The nanobody covers a surface of a glutaredoxin domain-containing protein that is made mostly of loops, bordered by helices and a strand. It combines hydrophobic and polar side chains with exposed backbone groups. All structures and binding outcomes here are computed predictions, and none has been measured.

Target sequence: MPKVTIYTTPTCVYCKMTKDFFKENNVTYEEKDVSVDAAARDEMVAKSNQMGVPVIDIDGELTIGFDKERILKLLNINK

Starting nanobody: QVQLQESGGGLVQAGGSLRLSCAASGSDFEDDEYTWYRQAPGKQREWVATMFEDYEIFYASSVEGRFTLSRDNAKNTVYLQMNSLKPEDTAVYYCNLFDPFQQYWGQGTQVTVSS

Predicted starting complex, target first:
């Protein structure tokens, strides 16, 4: 099982869509809310060099924004 | 096409103020994130301030209390008010718009703070 982390804000529509997509596909993920967690904000910027959400980390491979095709490819790498 | 145009940069003495503008066209900006980044010569691009889609605003610790991000939706423009400027604020400042699928960048505006 890949390690999946998603950086979000509570009002981010595409963050919700990403989480729904993960739930539909039985993907376990850790969520970090960058609106309240300053350490998570710093972490996201350090990894991605940008502040937009969602940022999706699948075993160290980042996807910026809800790119469903890329996410599906990265999830398949760990079969 | 989304286009961003920065303005308001220039030369200023330490302790002075500047207001940067980022005018956006070609998008519905209600759901977008606006961010200012800056890059000094030979350094990595540094995050400065972000306004999320719900108008929550966050600042890098190096500028918090000195810089203020605001928005005029009628003009599709965000502003970065920079007060108490220091020589280390010298950089090219870039406006960025993120619509969860794409990043859009302005051309940058030079800010130079003399000691």
């Amino acid at each position: 099982m890949p390690k999946v982390t998603i950086y979000t804000t509570p009002t981010c529509v595409y963050c919700k869509m990403t989480k729904d997509f993960f739930k539909e596909n039985n993907v376990t993920y850790e969520e970090k809310d960058v609106s309240v967690d300053a350490a998570a904000r710093d972490e996201m910027v350090a990894k991605s060099n940008q502040m937009g959400v969602p940022v999706i980390d699948i075993d160290g491979e980042l996807t910026i924004g809800f790119d469903k095709e890329r996410i599906l490819k990265l999830l398949n790498i760990n079969k | 096409q989304v286009q961003l145009q920065e303005s308001g940069g220039g030369l200023v003495q330490a302790g002075g103020s500047l207001r940067l503008s980022c005018a956006a066209s070609g998008s519905d900006f209600e759901d977008d994130e606006y961010t200012w980044y800056r890059q000094a010569p030979g350094k990595q691009r540094e995050w400065v301030a972000t306004m999320f889609e719900d108008y929550e605003i966050f600042y890098a610790s190096s500028v918090e209390g000195r810089f203020t991000l605001s928005r005029d939706n009628a003009k599709n423009t965000v502003y970065l008010q920079m007060n108490s400027l220091k020589p280390e604020d010298t950089a090219v400042y870039y406006c960025n718009l993120f619509d969860p699928f794409q990043q859009y960048w302005g051309q940058g505006t030079q800010v130079t703070v003399s000691s």

Numbering is sequential along each chain rather than by an antibody scheme, and all substitutions are in the nanobody. At the start, its framework lies against target Val45 and Asn49 to Met51, while CDR1 reaches target Gly52 and Val53. CDR2 spans target Thr9 to Arg41, and CDR3 meets target Tyr14, Gln50 and Ile64 to Phe66. Each mutant is built on and compared with the template, the best design so far.

The mutant with T35V in CDR1 and F58Y in CDR2 is predicted to be a compromised binder. In the template, binder Thr35 grazes target Met51, and binder Phe58 packs against target Ser35 and Arg41. One site loses a hydroxyl and the other gains one, but no reliable complex emerges to show which matters. The template is kept.

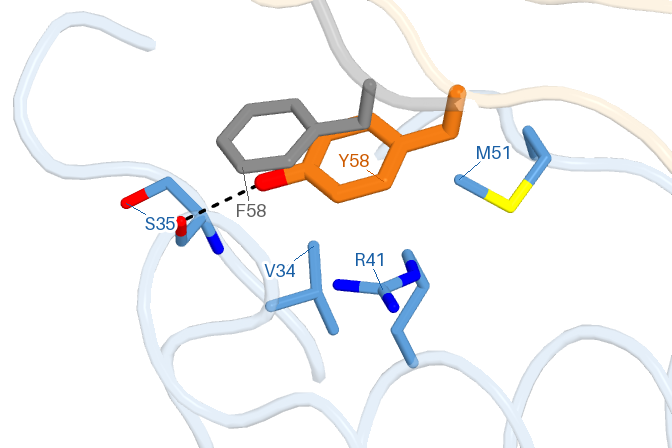
F58Y beside target Val34, Ser35, Arg41 and Met51, with the old side chain gray, the new one orange and target residues blue. Here and below, any dashes link polar atoms that lie close in one sampled model; the text follows the consensus of the predictions, so the two can differ.

E33Q, F58L and F101S, one in each CDR, are together favorable for predicted binding. Binder Gln33 keeps the hydrogen bond to the backbone of target Val53 and now packs against that residue instead of Gly52. A neutral amide may suit this partly hydrophobic site better than a charge. Binder Leu58 makes only light contact, and Ser101 gives up target Tyr14, so neither original ring appears essential. This mutant becomes the template.

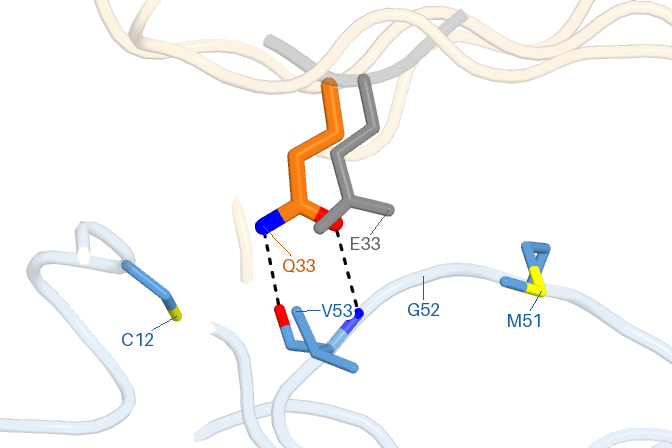
E33Q near target Cys12, Met51, Gly52 and Val53.

For F52G and E56Y in CDR2 with F98Y in CDR3, the prediction is much worse, and no dependable pose is found. Binder Phe52 covers target Thr9 and Val53 in the template, and Phe98 covers target Gly52, Val53, Ile64 and Gly65. Removing one ring and making the other more polar could disrupt this packing, while binder Glu56 has little contact to lose. The template stands.

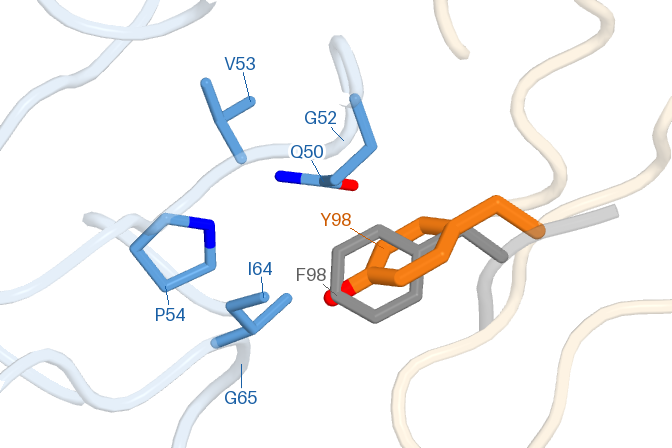
F98Y among target Gln50, Gly52, Val53, Ile64 and Gly65.

The model suggests that E56R in CDR2 with P100A in CDR3 leaves target recognition about the same. Binder Arg56 adds packing against target Pro10 and Ser35 and a hydrogen bond to the latter, without evident benefit. Like the proline, binder Ala100 touches target Tyr14 and forms a backbone hydrogen bond with target Phe66. Neither substitution is retained.

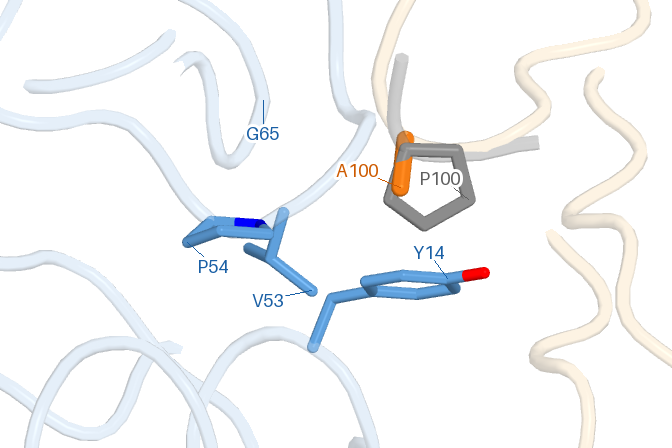
P100A near target Tyr14, Val53, Pro54 and Gly65.

The mutant carrying Q33R and T35L in CDR1 and P100N in CDR3 behaves as a severely compromised binder in the model, with no credible pose. Arginine may be too long to reproduce binder Gln33's bond to target Val53, leucine adds bulk near target Met51, and asparagine puts a polar group by target Tyr14. Their effects cannot be separated, and the template is unchanged.

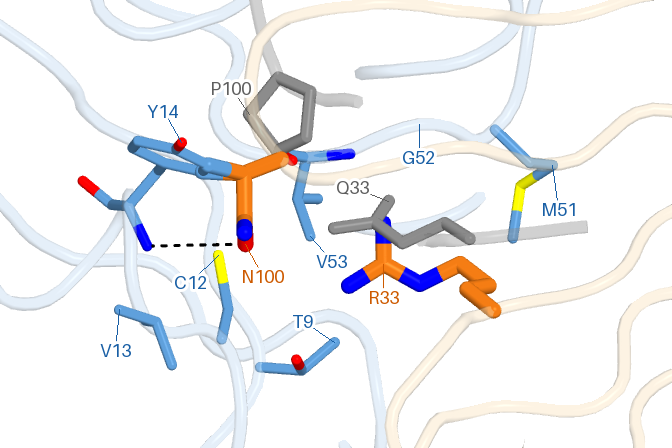
P100N and Q33R with target Cys12, Tyr14, Met51 and Val53.

D54Y in CDR2 with P100M and S101L in CDR3 is predicted to be favorable for binding. Binder Tyr54 packs against target Thr11 without the aspartate's hydrogen bond, while neighboring Glu53 gains bonds to target Thr11 and the Val13 backbone. Binder Met100 preserves the contacts with target Tyr14 and Phe66, and Leu101 reaches target Asp67. A closer fit at either loop could explain the gain. All three enter the template.

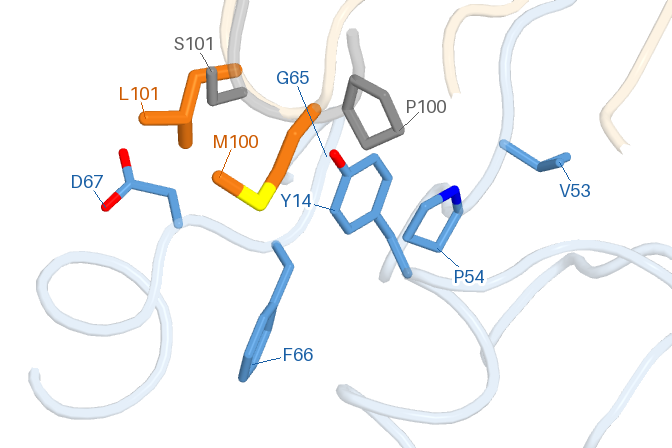
P100M and S101L near target Tyr14, Gly65, Phe66 and Asp67.

The computed verdict on T35M in CDR1 with T50Y and F52W in CDR2 is much worse. Binder Met35 and Tyr50 both pack against target Met51, and Trp52 bonds to its backbone but leaves target Val53. In the framework, binder Tyr37, Arg45 and Trp47 lose contacts with target Gln50, Asn49 and Arg41, respectively. Three larger side chains probably crowd the site and displace the framework. The mutant is discarded.

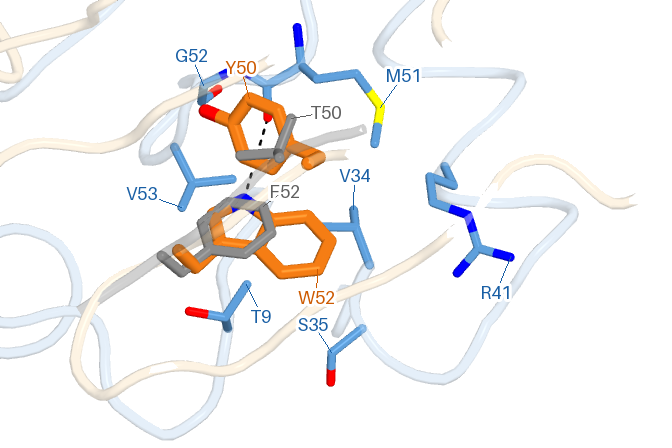
F52W and T50Y around target Thr9, Val34, Ser35, Met51 and Val53.

The model suggests that F52V and Y54I in CDR2 with F98P in CDR3 greatly hinder recognition, and it finds no trustworthy pose. These substitutions remove the rings covering target Thr9, Thr11, Val53 and Ile64. Smaller aliphatic side chains probably leave gaps, and proline may also distort CDR3. The template is kept.

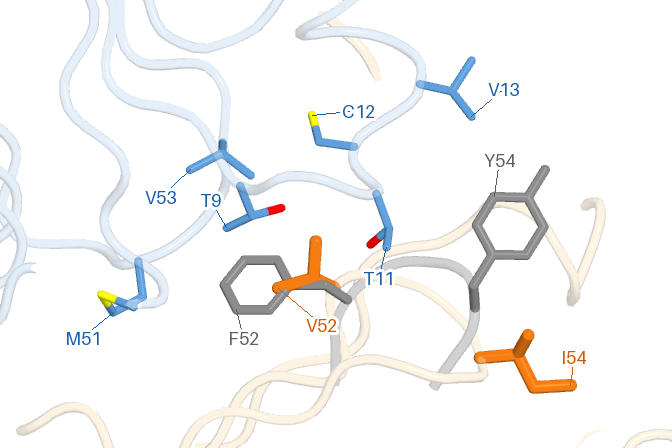
F52V and Y54I near target Thr9, Thr11, Met51 and Val53.

Combining D31E in CDR1 with E53D and L58F in CDR2 yields a weaker predicted binder. Binder Glu31 loses a faint contact with target Val13 and Tyr14. The shorter Asp53 still touches target Thr11 but loses its hydrogen bonds and its packing against target Cys12, and binder Tyr54 leaves target Thr11. Binder Phe58 regains target Arg41, apparently without compensating. None is carried forward.

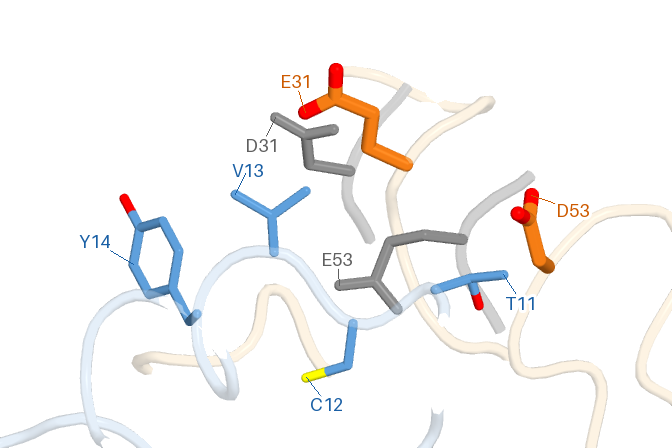
E53D and D31E beside target Thr11, Cys12, Val13 and Tyr14.

Q33V and T35V in CDR1 with Q103Y in CDR3 are computed to be highly unfavorable for binding, and the complex cannot be modelled with confidence. Valine lacks the amide with which binder Gln33 can bond to target Val53, and tyrosine may not reproduce binder Gln103's bond to target Gln50. The change beside target Met51 could also contribute. The template stands.

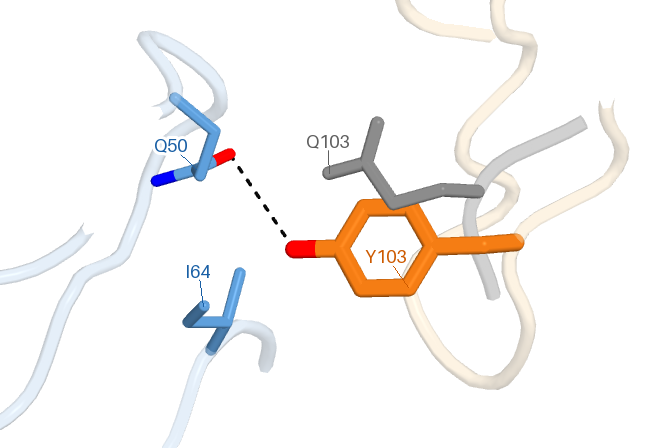
Q103Y next to target Gln50 and Ile64.

For F52Y in CDR2 with L101N in CDR3, the prediction is much better. Binder Tyr52 keeps a ring against target Thr9 and Val53 and exchanges packing on target Met51 for a hydrogen bond to its backbone. The hydroxyl plausibly adds a polar anchor without tryptophan's bulk. Binder Asn101 rests on target Gly65, whereas the leucine met Asp67, and may share the credit. This mutant becomes the template.

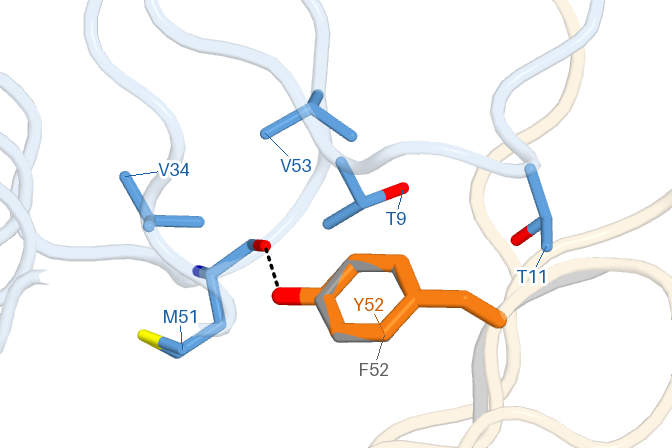
F52Y among target Thr9, Thr11, Val34, Met51 and Val53.

The model suggests that F98Y, M100I and N101Y, all in CDR3, strongly hinder recognition. Binder Tyr98 and Tyr101 form new hydrogen bonds to the backbone of target Gly65 and Phe66, respectively. However, Ile100 loses both the packing and the backbone bond that methionine makes with target Phe66. The new bonds seem a poor exchange for that arrangement, and the template is retained.

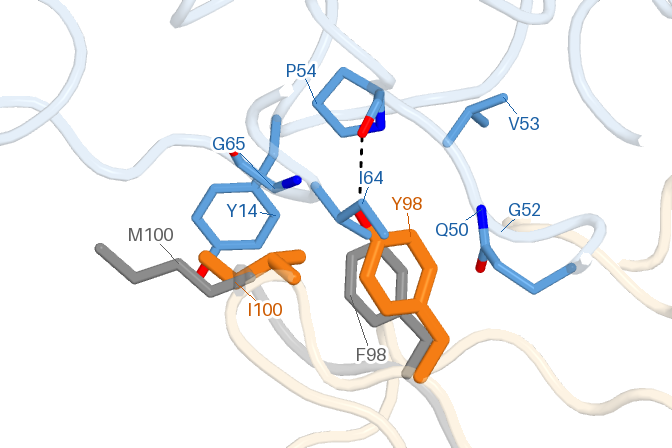
F98Y and M100I near target Tyr14, Gly52, Val53, Ile64 and Gly65.

The mutant with E53Q and E56D in CDR2 and N101G in CDR3 behaves as a compromised binder in the model. Binder Gln53 keeps its hydrogen bonds but loses packing along target Thr11 to Val13, and the shorter Asp56 no longer reaches target Ser35. Binder Gly101 only brushes the surface, and Met100 releases target Phe66, perhaps because glycine loosens the loop. The template is unchanged.

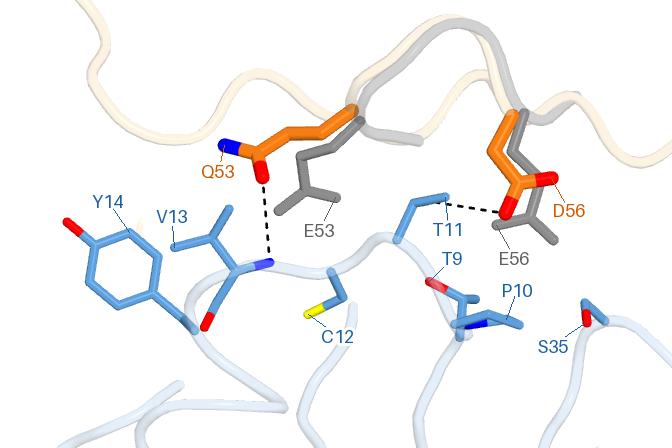
E53Q and E56D beside target Thr11, Cys12, Val13 and Ser35.

D31M in CDR1 with D99R and Q103H in CDR3 is favorable for predicted binding. Binder Met31 gives target Tyr14 a hydrophobic partner where aspartate has no stable contact. Binder His103 keeps the hydrogen bond to target Gln50 and adds packing against it. Like the aspartate it replaces, binder Arg99 only skims target Tyr14, so contacts do not reveal its role. All three join the template.

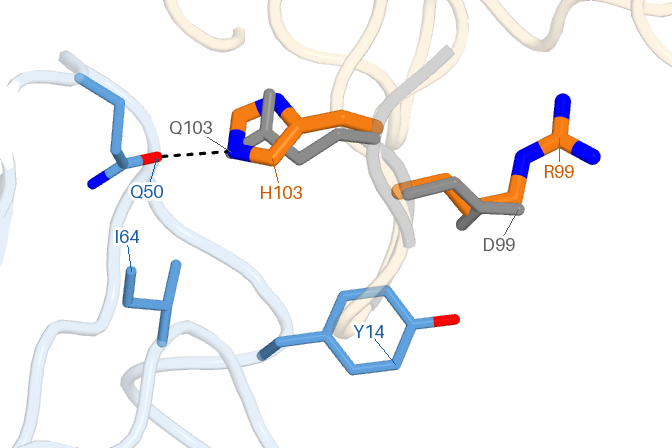
Q103H and D99R with target Tyr14, Gln50 and Ile64.

The computed result for T50S and L58I in CDR2 with F98I in CDR3 is much worse. Binder Ser50 retreats from target Met51, and Ile58 loses target Arg41. Binder Ile98 retains target Gly52 but not Ile64 or Gly65, and Met100 loses its backbone bond to target Phe66. Smaller or differently branched side chains seem to underfill the interface. The mutant is dropped.

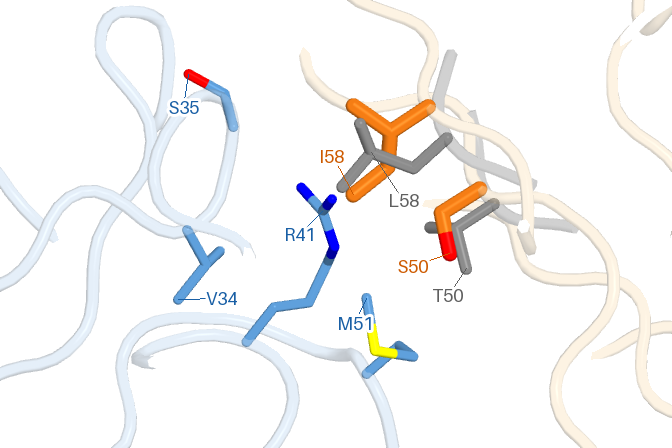
L58I and T50S near target Val34, Ser35, Arg41 and Met51.

The model suggests that R99W, M100A and N101W in CDR3 hinder recognition. Binder Trp101 spreads over target Tyr14 and Gly65 to Asp67, but Trp99 and Ala100 make no lasting contact, and the backbone bond to target Phe66 disappears. Because alanine supported that bond earlier, the bulky neighbors may be shifting the loop. The template is kept.

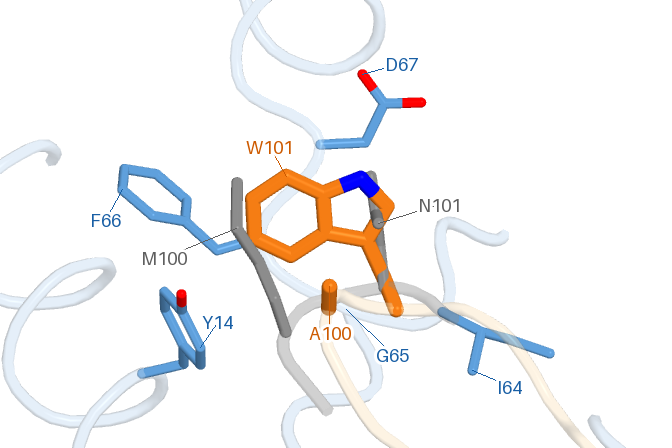
N101W and M100A beside target Tyr14, Gly65, Phe66 and Asp67.

With E56K in CDR2 and F98I and M100F in CDR3, the mutant is predicted to be a far weaker binder. Binder Lys56 loses the hydrogen bond to target Ser35, and Ile98 again misses target Ile64 and Gly65. Binder Phe100 touches target Tyr14 but not Phe66. A new bond from binder Asn101 to target Asp67 appears insufficient to offset these losses, and the template stands.

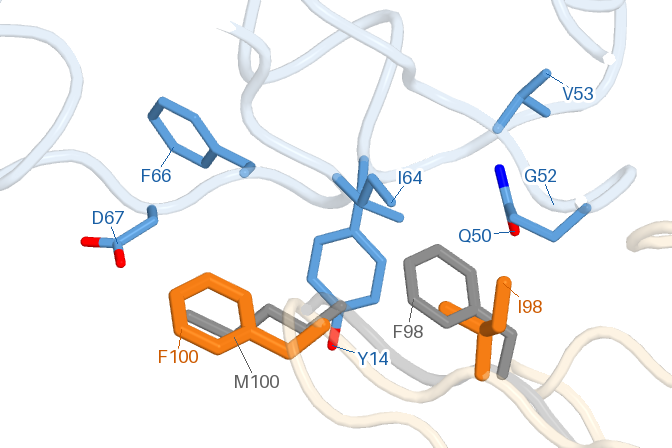
F98I and M100F near target Tyr14, Gly52, Ile64 and Phe66.

E53D, Y54Q and E56Q in CDR2 are together about neutral for predicted binding. Binder Asp53 hydrogen-bonds to target Thr11 but loses Cys12 and Val13, Gln54 makes no persistent contact, and Gln56 moves from target Ser35 to Pro10. The contacts do not explain why these losses cost so little, although the result suggests that this edge is tolerant. The template is retained.

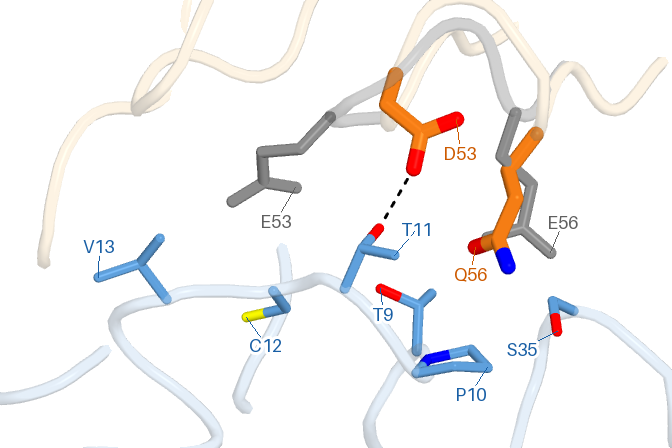
E56Q and E53D along target Pro10 to Val13 and Ser35.

The best design carries D31M, E33Q, F52Y, D54Y, F58L, D99R, P100M, F101N and Q103H. It has a confidently modelled interface and is predicted to bind far better than the starting nanobody.

Final sequence: QVQLQESGGGLVQAGGSLRLSCAASGSDFEMDQYTWYRQAPGKQREWVATMYEYYEILYASSVEGRFTLSRDNAKNTVYLQMNSLKPEDTAVYYCNLFRMNQHYWGQGTQVTVSS

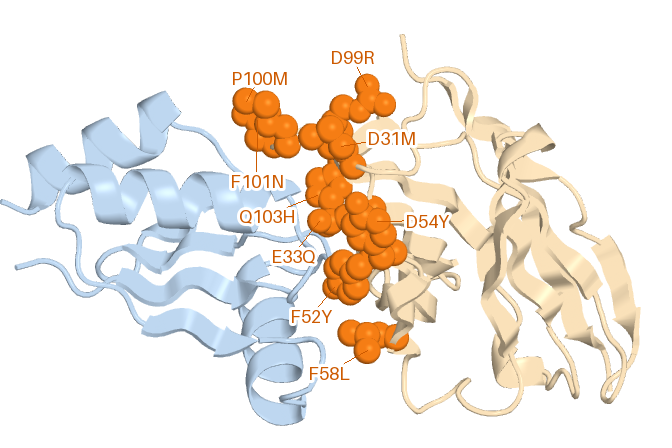
The final complex, with the target pale blue, the binder pale orange and side chains that differ from the start as orange spheres.

Since every mutant combines substitutions, preferences at single positions remain inferences. The predictions favor a binder centered on target Gln50 to Val53, with a neutral amide at binder position 33 and tyrosine at 52 to bond to exposed backbone. Framework Tyr37 and Trp47 and a modest Thr50 complete the binder's fit around target Met51, and histidine at binder 103 suits target Gln50.

Along target Gly52, Ile64 and Gly65, the predictions favor binder Phe98, as every mutant replacing it fares much worse. They also favor methionine at binder 100, with its backbone bond to target Phe66, beside a compact Asn101. Target Tyr14 accepts hydrophobic cover from binder Met31 and Met100. Binder Glu53, Tyr54, Glu56 and Leu58 serve the edge from target Thr11 to Arg41, where 53, 54 and 56 allow some variation. The changes to avoid are replacing binder Thr35, crowding target Met51, removing the rings at binder 52 and 98, and adding contacts at the expense of the backbone bond to target Phe66.